The binder covers a patch of strands and loops on GldH, a gliding motility lipoprotein from Flavobacterium. The surface mixes aromatic and aliphatic side chains with amides, acidic groups and exposed backbone, and the 65-residue minibinder lays two helices across it.

Target sequence: MNIKFLPFVLLALLLQACQNETVIRESYDFPENHQWLKSDKKTFSLTVKEAGNYNGFLNGSFVYGSQFPKLPLHFSIAKNEVLENQSVDFNIKNDKGEEVGDCTGDVCDVKQSLFTQKHFEPGTYTFTFENTFEFPYFPNIIALGVSLEKEK

Starting binder sequence: MYSAEWYRRMRRIRLGMEMFREAGPKNPADIMMLYDKIKGILDLPEEEFRRRMRELEEEALRLAQ

The binder's first helix runs past target residues H34, V63 and D106, while its second rests on F68, F133, F135, Y137 and P139. Both reach the target's Q67. All structures and binding effects here are computed, and it would take experiments to confirm them.

## Trial 1: R9V and K39S

With R9V in the first helix and K39S in the second, predicted affinity is far lower than for the starting design. The binder's R9 only grazes target P31 and E32, and its K39 grazes N33 and Q35. The variant has no reliable pose, and such light contacts do not explain the size of the loss or say which substitution is responsible.

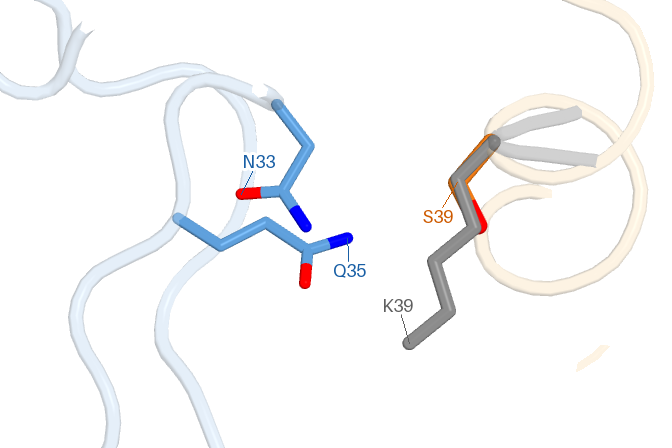
K39S near target N33 and Q35, with the variant laid onto the earlier pose, the old side chain gray, the new one orange and target residues blue. Dashes in these pictures mark polar contacts in a single prediction; the discussion ignores those that don't recur across predictions.

## Trial 2: F20Y

F20Y, in the first helix, is expected to hurt badly. The phenylalanine just brushes target Q67, and the tyrosine variant cannot be placed with confidence. The added hydroxyl may be hard to accommodate, but no contact shows why.

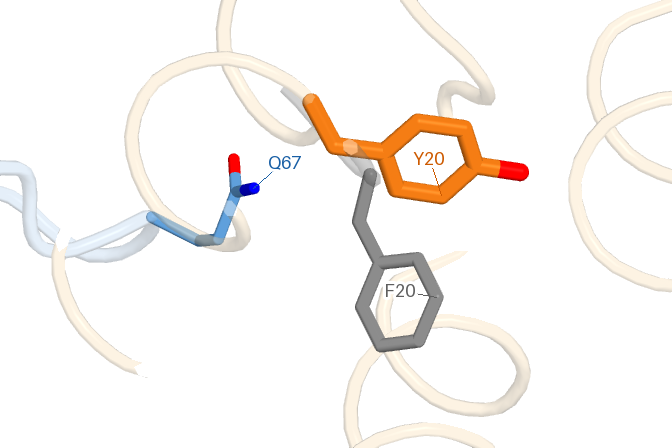
F20Y beside target Q67, with the variant superimposed on the earlier pose.

## Trial 3: M32Y

The second-helix substitution M32Y underperforms the starting design in silico by a wide margin. The methionine nestles among target F68, F133, F135, Y137 and P139. A rigid ring may fit that cluster less readily than a flexible chain, at least in this version of the binder, though there is no dependable pose to check.

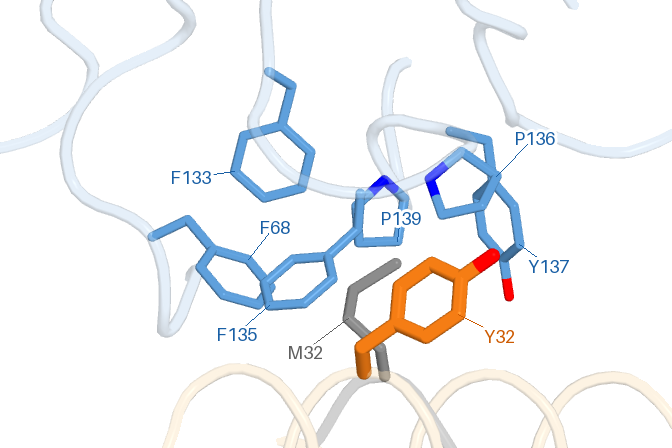
M32Y with target F68, F133, F135, P136, Y137 and P139.

## Trial 4: M10L

Predicted affinity is much lower with M10L. This first-helix methionine lies against target H34, V63, D106 and I142. Leucine is also hydrophobic, but shorter and branched, so reach or shape plausibly matters. The variant's own placement is uncertain.

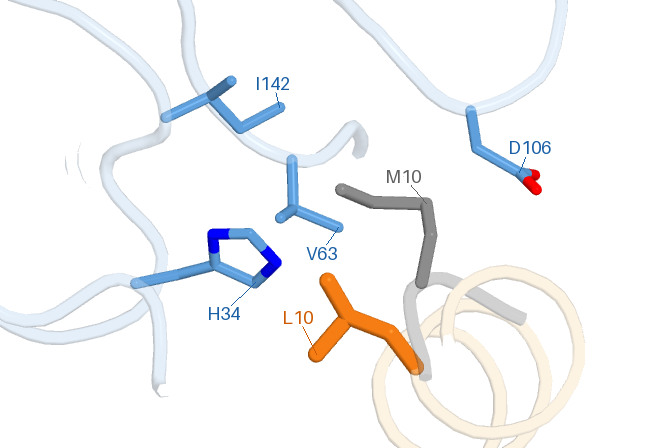
M10L overlaid on the earlier pose, among target H34, V63, D106 and I142.

## Trial 5: M17K

M17K, also in the first helix, is expected to hurt a great deal. The methionine contacts target V63, G65, S66 and N140, and its backbone hydrogen-bonds to Q67. No trustworthy pose emerges for lysine, which would presumably bring a charge into a partly enclosed, neutral site.

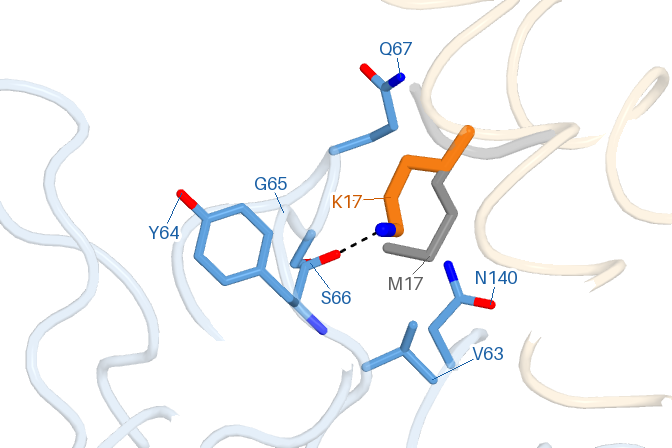
M17K with target V63, Y64, G65, S66, Q67 and N140.

## Trial 6: M32E

M32E gives far lower predicted affinity. It replaces the methionine in the target's aromatic cluster with a carboxylate, which is costly to take out of water. That is a likely reason, although the variant has no convincing bound arrangement to inspect.

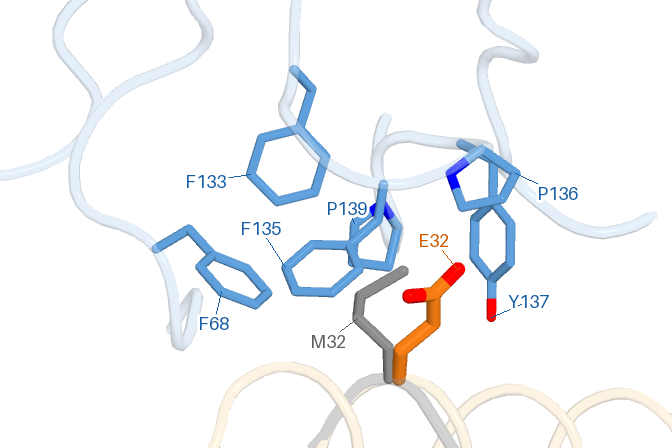
M32E laid onto the earlier pose, with target F68, F133, F135, P136, Y137 and P139.

## Trial 7: G16F and R21E

Together, the first-helix substitutions G16F and R21E underperform in silico. The binder's G16 has no consistent target contact, and its R21 only skims Q67. Added bulk or reversed charge could be at fault, and the uncertain pose cannot separate them. The starting sequence remains the best design so far.

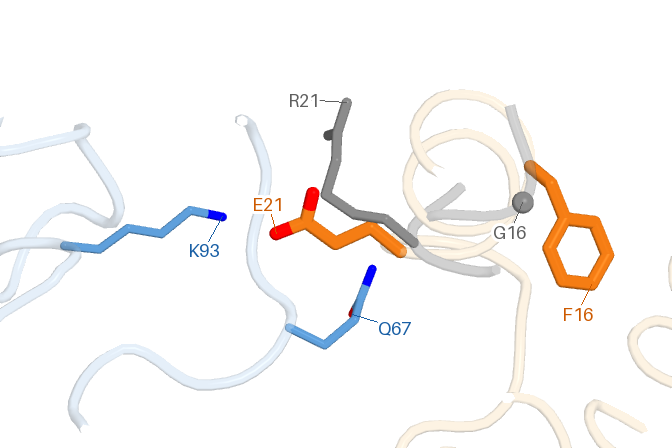
G16F and R21E with target Q67 and K93.

## Trial 8: E5R

E5R, early in the first helix, is expected to help. The glutamate has no lasting contact with the target, whereas arginine forms a salt bridge with target E32. The binder's R9, a turn along, also gains a salt bridge to E32 and a hydrogen bond to target N33.

Swapping a negative charge for a positive one near an acidic loop probably accounts for the gain. It comes despite binder M10 losing its contact with target D106, and binder R14 its hydrogen bond to the G105 backbone. E5R is carried forward.

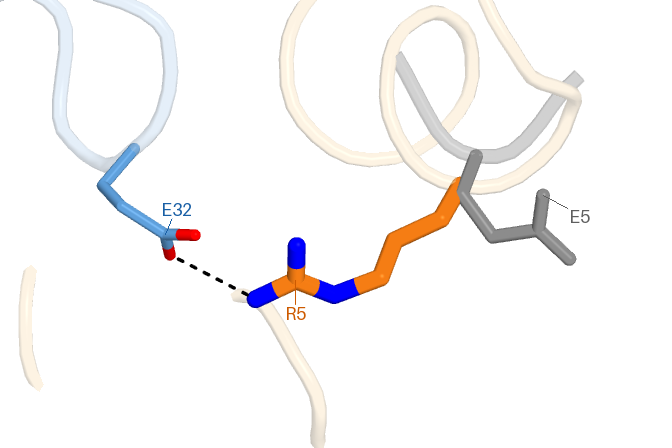
E5R beside target E32.

## Trial 9: M17N

Adding M17N makes predicted affinity far higher than for the best design so far. Asparagine gives up methionine's packing against target V63, but keeps the G65 contact and the backbone hydrogen bond to Q67. It also hydrogen-bonds to the target's Y64 backbone and to N140. The site appears to suit a short, neutral amide that can satisfy its polar groups, which would also fit the poor showing of the long, charged lysine.

Elsewhere on the helix, W6 gains packing against target I142 and R11 a salt bridge with target D106. Binder R14 recovers its bond to the G105 backbone while leaving V63. M17N is kept alongside E5R.

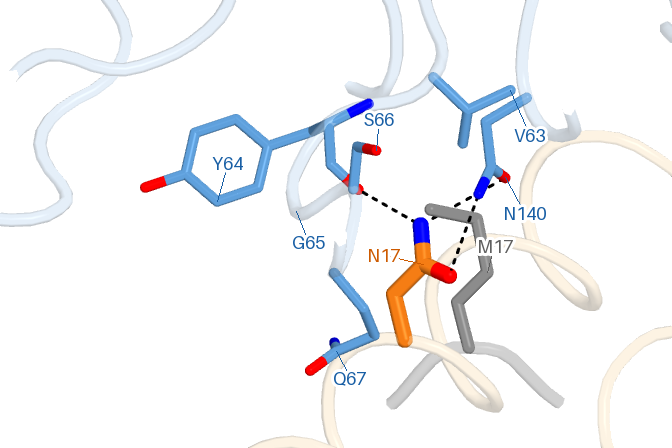
M17N with target V63, Y64, G65, S66, Q67 and N140.

## Trial 10: F20L and K39L

The pair F20L and K39L outperforms the best design so far in silico. Binder L20 rests against target Q67, as the phenylalanine does by this stage. Binder L39 trades the lysine's contact with target N33 and hydrogen bond to Q35 for simple packing against Q35.

Farther off, binder Y2 gains a hydrogen bond to target D29, while binder R9 loses one to the E32 backbone and binder I13 loses touch with H34. Leucine favors helices and might steady both, but neither substitution can be credited alone. Both are carried forward.

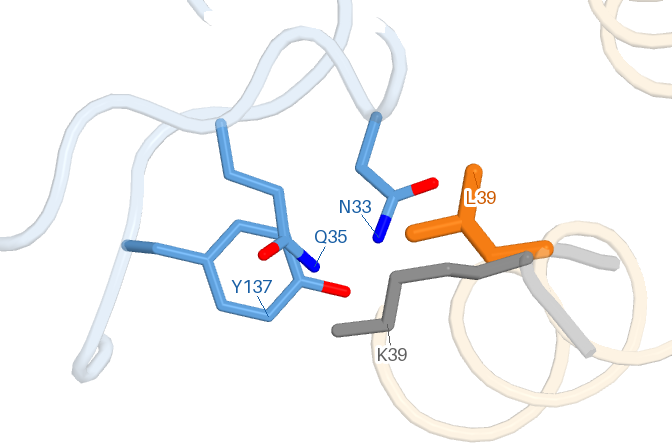
K39L with target N33, Q35 and Y137.

## Trial 11: L39Y

L39Y leaves predicted affinity essentially unchanged. Where leucine touches only target Q35, tyrosine also reaches Y137 and P139 and hydrogen-bonds to the backbone of N33, H34 and N140. The binder's W6 and R9 gain hydrogen bonds too, but R9 loses its packing and salt bridge with target E32, and binder Y35 its packing against N140. Those losses, or the cost of stripping water from polar groups, may offset the gains. Leucine stays.

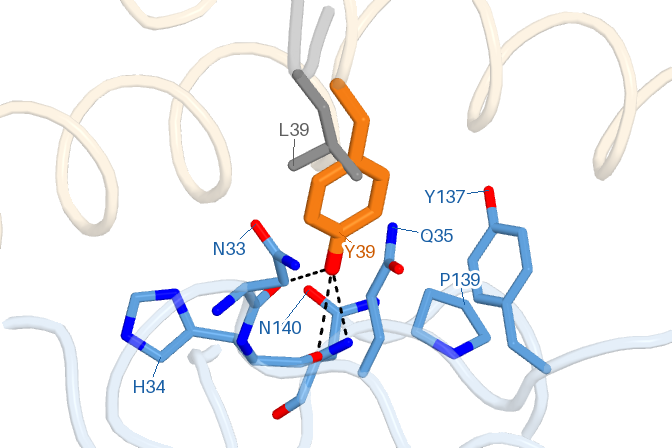
L39Y with target N33, H34, Q35, Y137, P139 and N140.

## Trial 12: R21S

R21S is expected neither to help nor to hurt. In the best design so far the arginine has no persistent target contact, and serine merely brushes target Q67. The position seems peripheral, and the substitution is not kept.

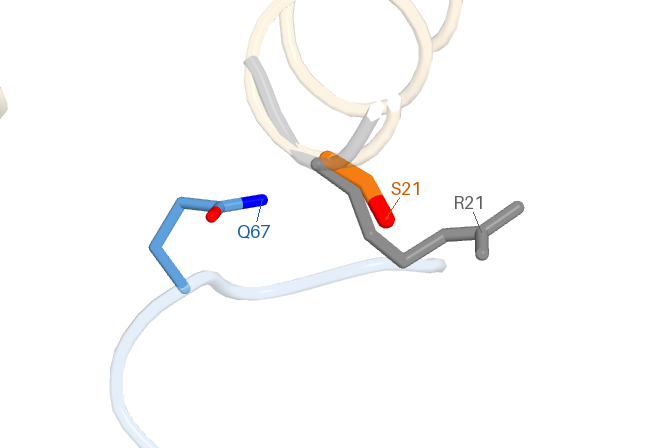
R21S beside target Q67.

## Trial 13: I13L

With I13L, the binder performs about equally in silico. Leucine preserves this first-helix position's contact with target V63 and adds H34. Binder R9 gains a hydrogen bond to the target's E32 backbone, and binder L39 reaches N33. Against that, binder W6 comes away from H34 and I142, and binder Y2 loses its bond to D29. This looks like an even exchange, and isoleucine is retained.

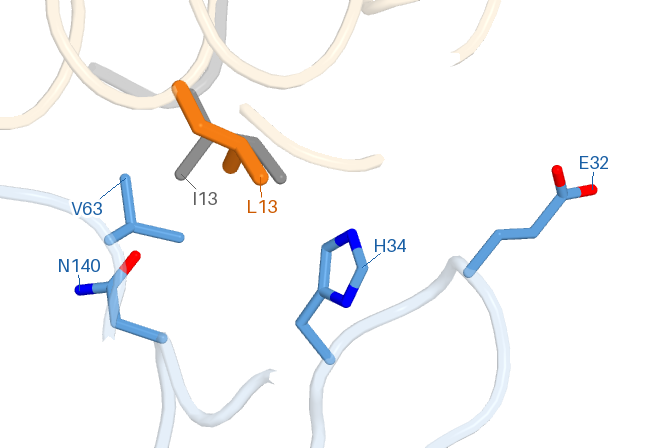
I13L with target E32, H34, V63 and N140.

## Trial 14: M32Y

Made this time in the best design so far, M32Y has little effect on predicted affinity. Tyrosine keeps target F135 and Y137 and adds P136, but lacks methionine's contacts with F68, F133 and P139. Binder I13 regains target H34, while binder R9 loses its salt bridge to E32 and binder I31 its contact with Q67.

The same substitution is very costly in the starting design, so the intervening changes may provide enough support to tolerate a different fit here. Methionine stays.

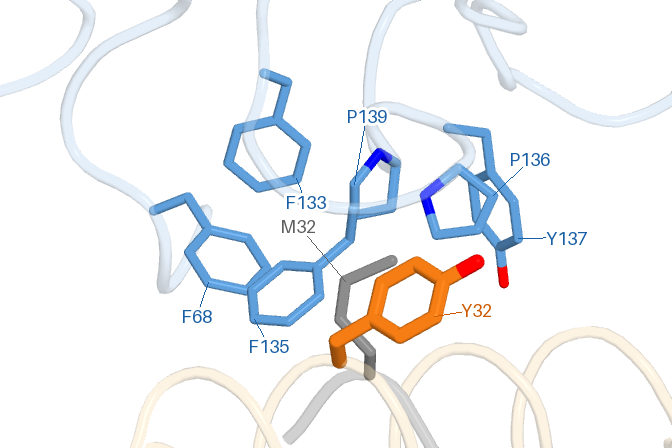
M32Y among target F68, F133, F135, P136, Y137 and P139.

## Trial 15: I13L and R21S

Combining I13L with R21S roughly matches the best design so far in silico. The leucine adds target H34 to the existing V63 contact, the serine grazes Q67, and the shifts elsewhere repeat those of I13L alone. There is no sign of cooperation, and neither substitution is adopted.

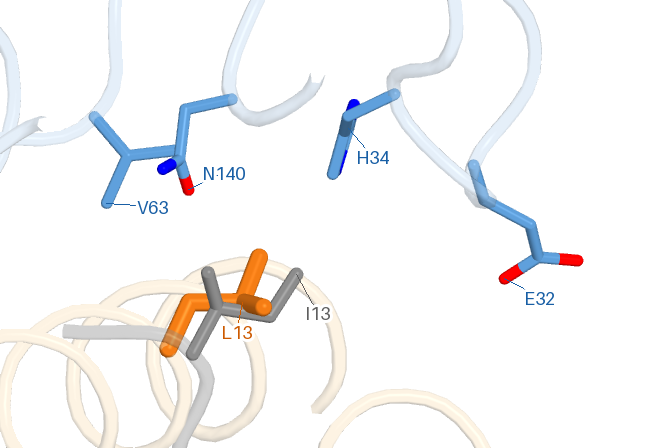
I13L in the paired variant, with target E32, H34, V63 and N140.

## Trial 16: W6Y and R11M

Predicted affinity holds about level with W6Y and R11M, both in the first helix. The smaller ring keeps target E32 and H34 but no longer reaches I142. Methionine leaves only a glancing contact in place of the arginine's salt bridge to target D106, and binder Y35 loses its packing against Q67. The contacts do not explain why this costs so little, although binder R14 may be partner enough for D106. The pair is not carried forward.

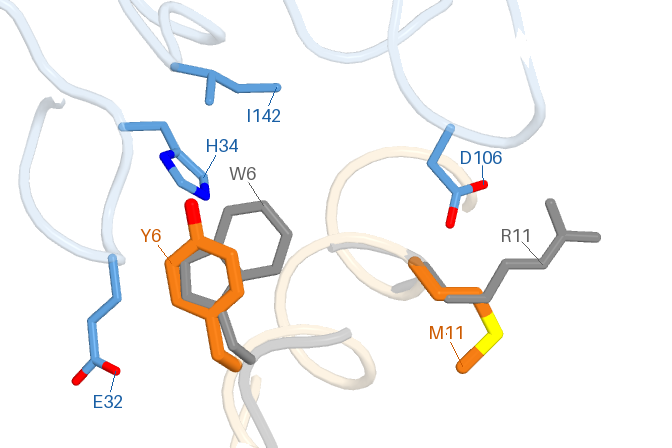
W6Y and R11M with target E32, H34, D106 and I142.

## Trial 17: M32D

M32D is expected to hurt. Aspartate retains packing against target Y137 and makes a backbone hydrogen bond to it, but abandons F68, F133, F135 and P139. As with glutamate, a charged group seems poorly suited to this hydrophobic cluster.

The rest of the binder shifts as well: W6 moves from target H34 and I142 to V107, and Y2 loses target D29. New contacts from binder D36 to Q35 and from binder L39 to N33 apparently do not compensate, and methionine is kept.

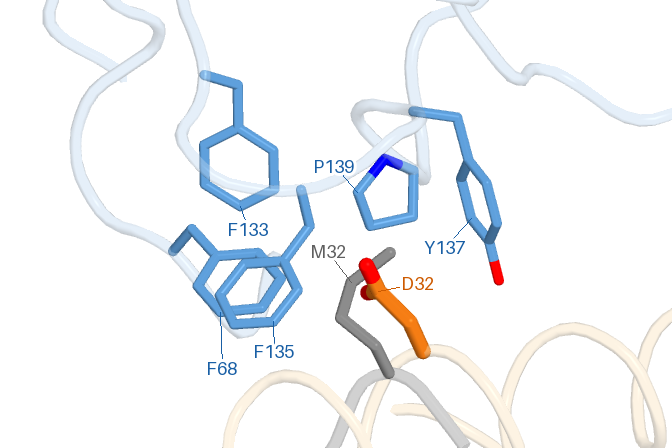
M32D with target F68, F133, F135, Y137 and P139.

## The final design

The best design overall is that of trial 10, carrying E5R, M17N, F20L and K39L. Its predicted affinity is far higher than that of the starting design, and its interface is modelled with confidence.

Final binder sequence: MYSARWYRRMRRIRLGNEMLREAGPKNPADIMMLYDKILGILDLPEEEFRRRMRELEEEALRLAQ

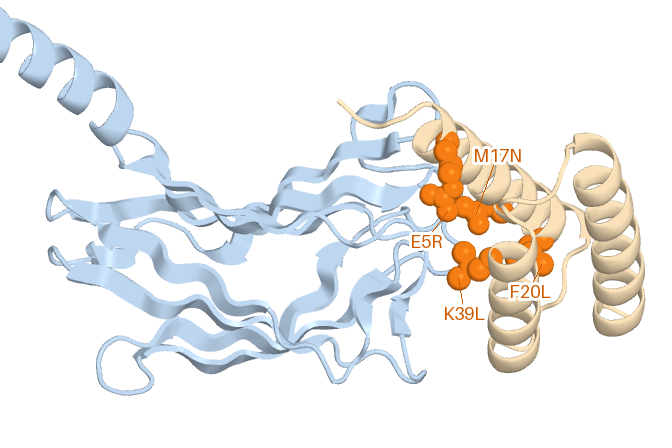
The whole final complex, with the target pale blue, the binder pale orange and the side chains that differ from the start as orange spheres.

## What this target wants from a binder

Along the first helix, the predictions favor positive charge facing the target's acidic loops, with binder R5 and R9 at E32 and binder R14 at D106. They strongly favor asparagine over methionine at position 17, where a small neutral amide can hydrogen-bond to the target's Y64 backbone, Q67 and N140. Nonpolar side chains fill in around target H34, V63 and I142: an aromatic ring at binder position 6, methionine at 10, and isoleucine or leucine at 13.

On the second helix, they favor methionine at 32 in the target's aromatic cluster, surrounded by binder P28, A29, I31 and Y35, with binder D36 hydrogen-bonding to target Y137. Leucines at binder positions 20 and 39 are favored as a pair, and tyrosine at 39 does about as well.

The changes the predictions argue against are an acidic residue at binder position 32 and, at least in the starting design, lysine at 17, leucine at 10 or tyrosine at 20. Tyrosine at 32 is tolerated only in the improved binder, and brings no predicted benefit even there.